A tyrosine on one of the target's helices marks this binding site, offering both a ring to pack against and a hydroxyl for hydrogen bonds, with lysines and arginines nearby. The target is a HEPN domain-containing protein from Cytophagales, and its partner is a helical minibinder of 83 residues.

Target sequence: MNDIIAKYLERAESALDAADVLLENDQNLALANRSYYAIFYCICALLLTERIVTKKHEGARVKFHELFVKTGRFSKDAGRMLERNFEARQSADYDMETEITKEQAQLLLHDARAFYQLTLDYFTQHPPVENQ

Starting binder: GLQKVYEHHLEEYNKLVAGAAEYRAIVEDAKSNGEEVDKDDEDMYEELQTQASDLAKVLKLLEQLLIEEASGGGTKAARRKAQ

That tyrosine, Y37, meets Q51 and D54 on the binder's helix 2, while helix 1 lies along the target from R11 to V21. All structures and outcomes here are computed, and would need experiments to confirm them. Each trial alters the best design so far, called the reference, and only changes that rank higher are carried forward.

## Trial 1: L62Y

What happens when tyrosine replaces L62, a helix 2 residue that only grazes the target's V21? Predicted affinity decreases. The ring rests against target A18 and L22, so the added contacts do not explain the loss.

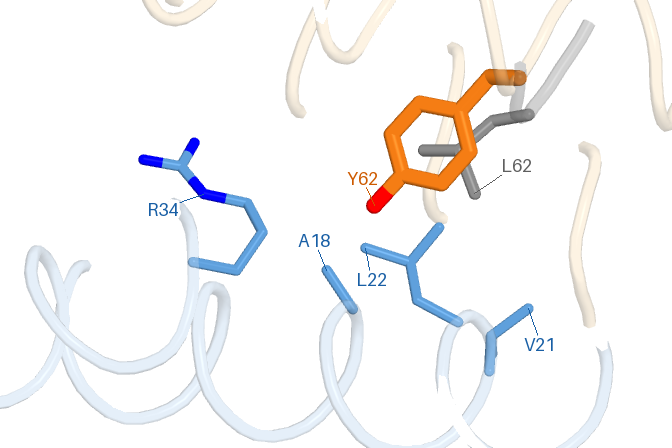
L62Y near target A18, V21 and L22, with the old side chain gray, the new one orange and the target's residues blue. These views use one predicted model apiece and draw its polar contacts as dashes; the description keeps to bonds found in a majority of the models.

## Trial 2: V58R

V58, on helix 2, lies against the target's R34; can arginine take its place? The variant ranks far lower. It cannot be placed reliably on the target, plausibly because a long, positive side chain both crowds and repels R34.

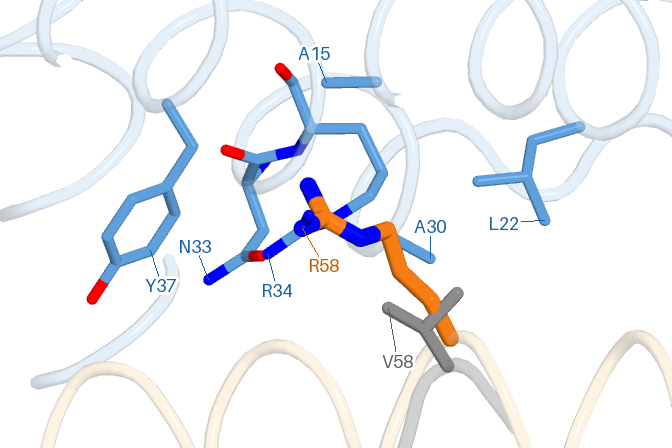
V58R laid onto the reference's pose, beside target A30, N33 and R34.

## Trial 3: E12K

How does the design respond to lysine at helix 1 position 12, where glutamate forms a salt bridge with target R11? It is predicted to bind much more weakly. No dependable bound arrangement emerges, and the likely cause is that attraction to R11 becomes repulsion.

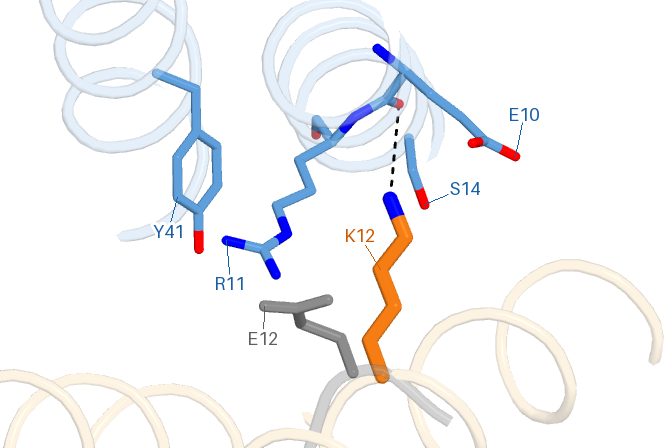
E12K with target R11, S14 and Y41.

## Trial 4: M44G

Does it matter if M44, which leans on target K55 from helix 2, is cut back to glycine? The change is predicted to be neutral and is not kept. G44 makes no lasting contact with the target, suggesting that the methionine contributes little.

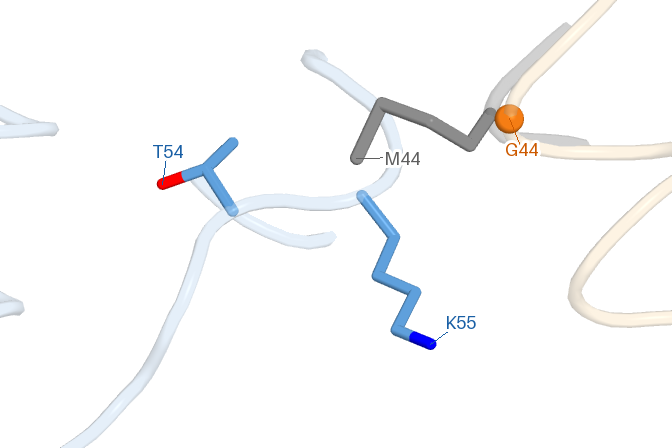
M44G beside target T54 and K55.

## Trial 5: T50Y

T50 on helix 2 just brushes target Y37 and R89, so what does tyrosine do there? It ranks lower. Y50 packs against R89 and hydrogen-bonds to target D93, and helix 1 gains contacts too. However, binder Q51 loses its hydrogen bond to target Y41, and binder D54 its packing on target N33. Fitting the ring may disturb its neighbours.

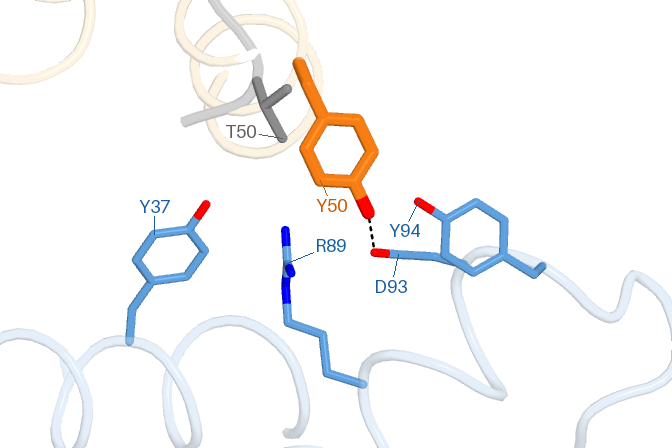
T50Y among target Y37, R89 and D93.

## Trial 6: L61Y

What if tyrosine replaces L61, which lightly touches target L22, Q27 and A30 from helix 2? This is predicted to be deleterious. The modelled complex is too uncertain to show contacts, though the ring may be too large for the space.

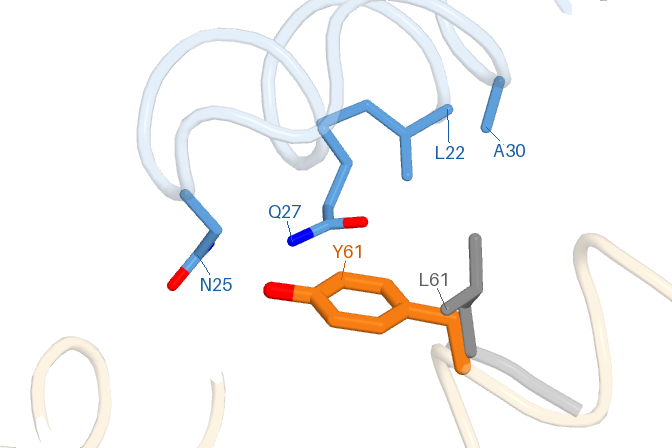
L61Y with target L22, Q27 and A30.

## Trial 7: L61S

And if that leucine, skimming the same target residues, becomes serine? Predicted affinity increases, and L61S enters the reference. S61 touches them just as lightly, but binder H8 gains a hydrogen bond to target S14, and binder V58 and L62 pack against target N33 and L22, respectively, while D54 gives up its packing on N33. A smaller residue may let the helices settle better.

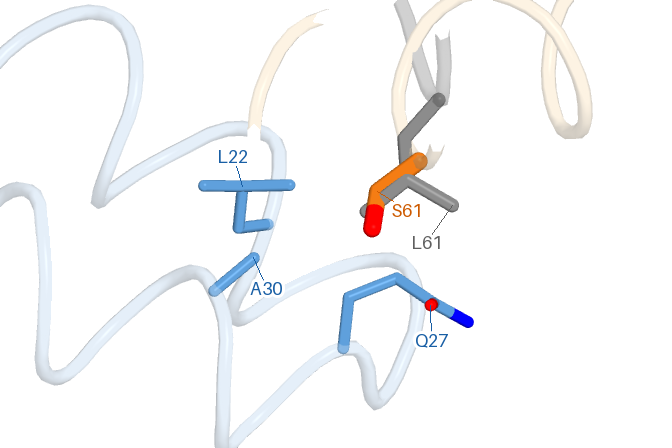
L61S with target L22, Q27 and A30.

## Trial 8: E47L

On helix 2, E47 contacts target K55 and hydrogen-bonds to H57; how does leucine compare? It is predicted to bind more tightly and is carried forward. The hydrogen bond goes, but L47 nestles against target T54, K55, K56 and H57, and binder Q51 gains packing on target Y41. Despite its charges, this patch seems to suit a nonpolar partner, perhaps because lysines have long hydrocarbon stems.

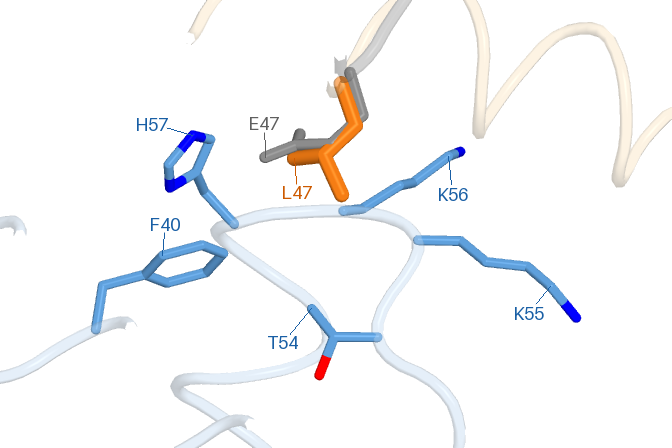
E47L beside target F40, T54, K55, K56 and H57.

## Trial 9: K15E

What comes of reversing the charge of K15, a helix 1 residue with no stable target contact? The variant ranks higher and becomes the reference. E15 forms salt bridges with target K7 and R11, and binder E12 gains contacts with target R11 and Y41, although some packing elsewhere is lost. The lysine was probably a poor match for this positive patch.

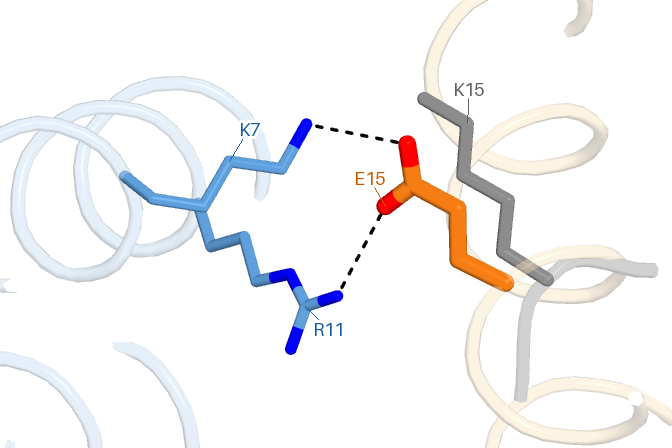
K15E facing target K7 and R11.

## Trial 10: E15Q

With E15 now paired to target K7 and R11, what does uncharged glutamine do instead? Predicted affinity is about the same, so E15 stays. Q15 hydrogen-bonds to R11 without the salt bridges. The previous gain may therefore owe more to removing a positive charge than to adding a negative one.

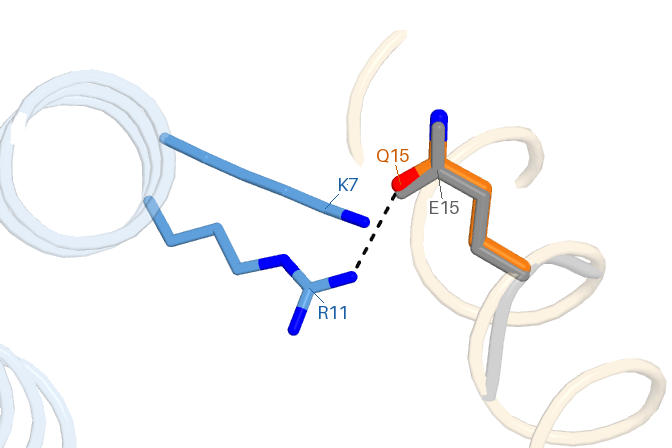
E15Q facing target K7 and R11.

## Trial 11: V58Y

Binder V58 now sits against target N33 and R34; how does tyrosine fare there? Predicted affinity decreases sharply. Y58 touches both and hydrogen-bonds to the backbone of target A30, but the binder shifts and its helix 1 contacts are rearranged. Together with the arginine result, this suggests little room for a large residue.

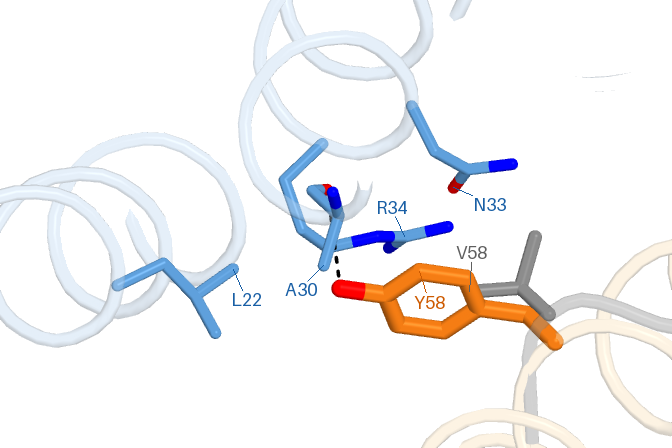
V58Y near target A30, N33 and R34, with the old binder laid onto the new pose.

## Trial 12: L65Q

What is the effect of glutamine in place of L65, which meets target N25 late in helix 2? The design is predicted to bind more weakly. Q65 still reaches N25 and binder L62 regains target L22, but packing is lost between binder E12 and target Y41, and between binder L47 and target F40. These distant effects hint at altered seating, though the local contacts offer no explanation.

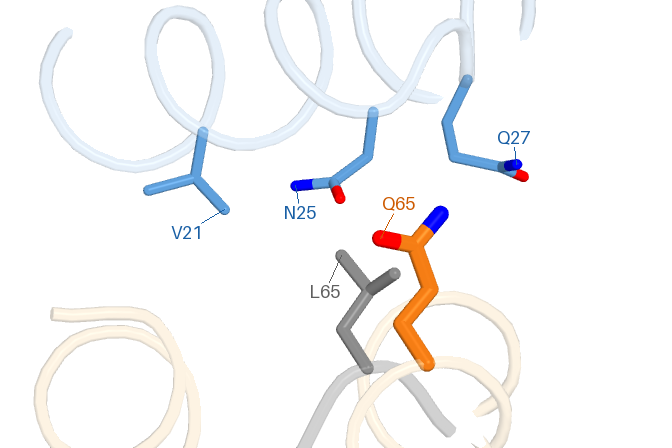
L65Q beside target V21, N25 and Q27.

## Trial 13: H9Q and S61V

On helix 1, H9 lies against target S14 and A18 and hydrogen-bonds to the S14 backbone, while binder S61 grazes target L22, Q27 and A30. What follows when they become glutamine and valine? The pair is predicted to be beneficial, and both join the reference.

Q9 keeps the backbone bond and adds hydrogen bonds to the side chains of target S14 and R34. V61 packs against Q27, and binder E12 gains a salt bridge with R34. A richer polar network and a snugger fit may both help, but neither change is tested alone.

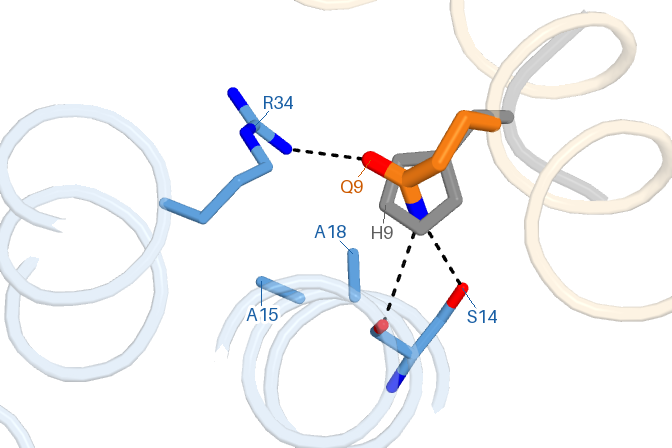
H9Q among target S14, A18 and R34.

## Trial 14: L55Y and K76N

L55 on helix 2 rests on target R34, and K76 on helix 3 scarcely reaches target E24; what do tyrosine and asparagine do together? The ranking hardly moves, and neither is kept. Y55 contacts both R34 and target Y41, while N76 has no steady partner. Hydrogen bonds form elsewhere, but binder E12 loses its salt bridge to R34 and hydrogen bond to Y41, so gains and losses may cancel.

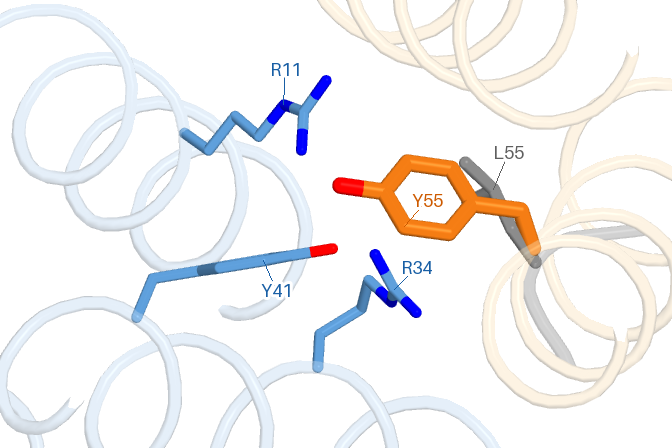
L55Y with target R11, R34 and Y41.

## Trial 15: L2M

At the start of helix 1, L2 makes only glancing contact with target V21, so how does methionine compare? It is predicted to be neutral, and leucine remains. M2 packs more fully against V21, but contact at this edge appears to matter little.

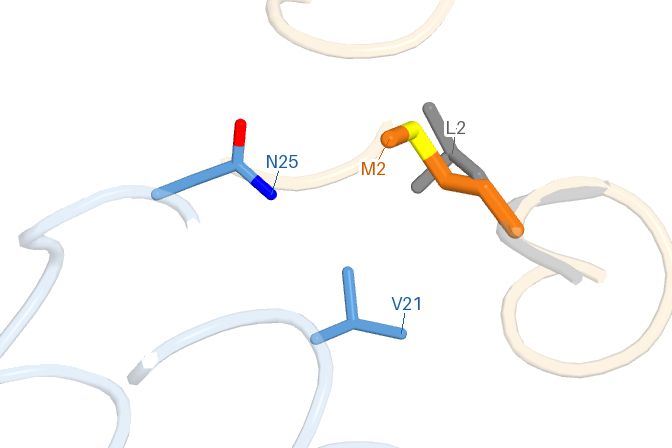
L2M near target V21 and N25.

## Trial 16: T50D

What if binder T50, still on the fringe of target Y37 and R89, becomes aspartate? The variant ranks about level with the reference and is not adopted. D50 hydrogen-bonds to target Y37 and H57 and forms a salt bridge with R89. Meanwhile binder L47 loses target K56, and binder D54 its backbone hydrogen bond to target N33. These losses, and the cost of stripping water from a charge, may offset the gains.

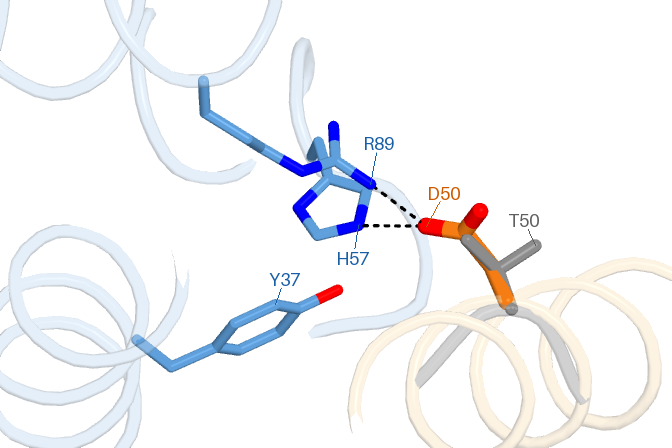
T50D among target Y37, H57 and R89.

## The resulting design

The best design overall is that of trial 13. It carries H9Q, K15E, E47L and L61V, ranks far higher than the start, and has a confidently predicted interface.

Its sequence: GLQKVYEHQLEEYNELVAGAAEYRAIVEDAKSNGEEVDKDDEDMYELLQTQASDLAKVLKVLEQLLIEEASGGGTKAARRKAQ

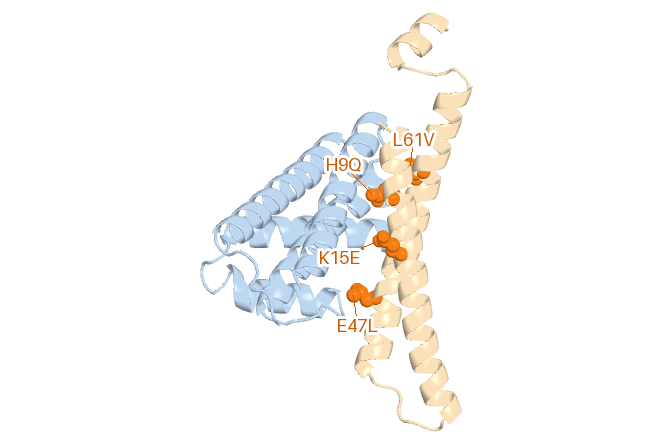
The whole final complex, with the target pale blue, the binder pale orange and side chains that differ from the start as orange spheres.

## What does this target want from a binder?

On helix 1, the predictions favor glutamate at 12, facing target R11, R34 and Y41, and glutamate or glutamine at 15, facing K7 and R11. Lysine is disfavored at both. Binder V5 covers target A18 and V21, and glutamine at 9 links target S14 and R34, though its benefit is seen only alongside V61.

On helix 2, they favor leucine at 47 against the target's T54 to H57 stretch, compact valine at 58, a small residue such as serine or valine at 61, and leucine at 62 and 65. Binder Q51 and D54, never varied, supply polar contacts to target Y37, Y41 and R89. The main thing to avoid is bulk: tyrosine at 50, 61 or 62, and especially tyrosine or arginine at 58. Extra contacts alone do not reliably raise predicted affinity on this surface.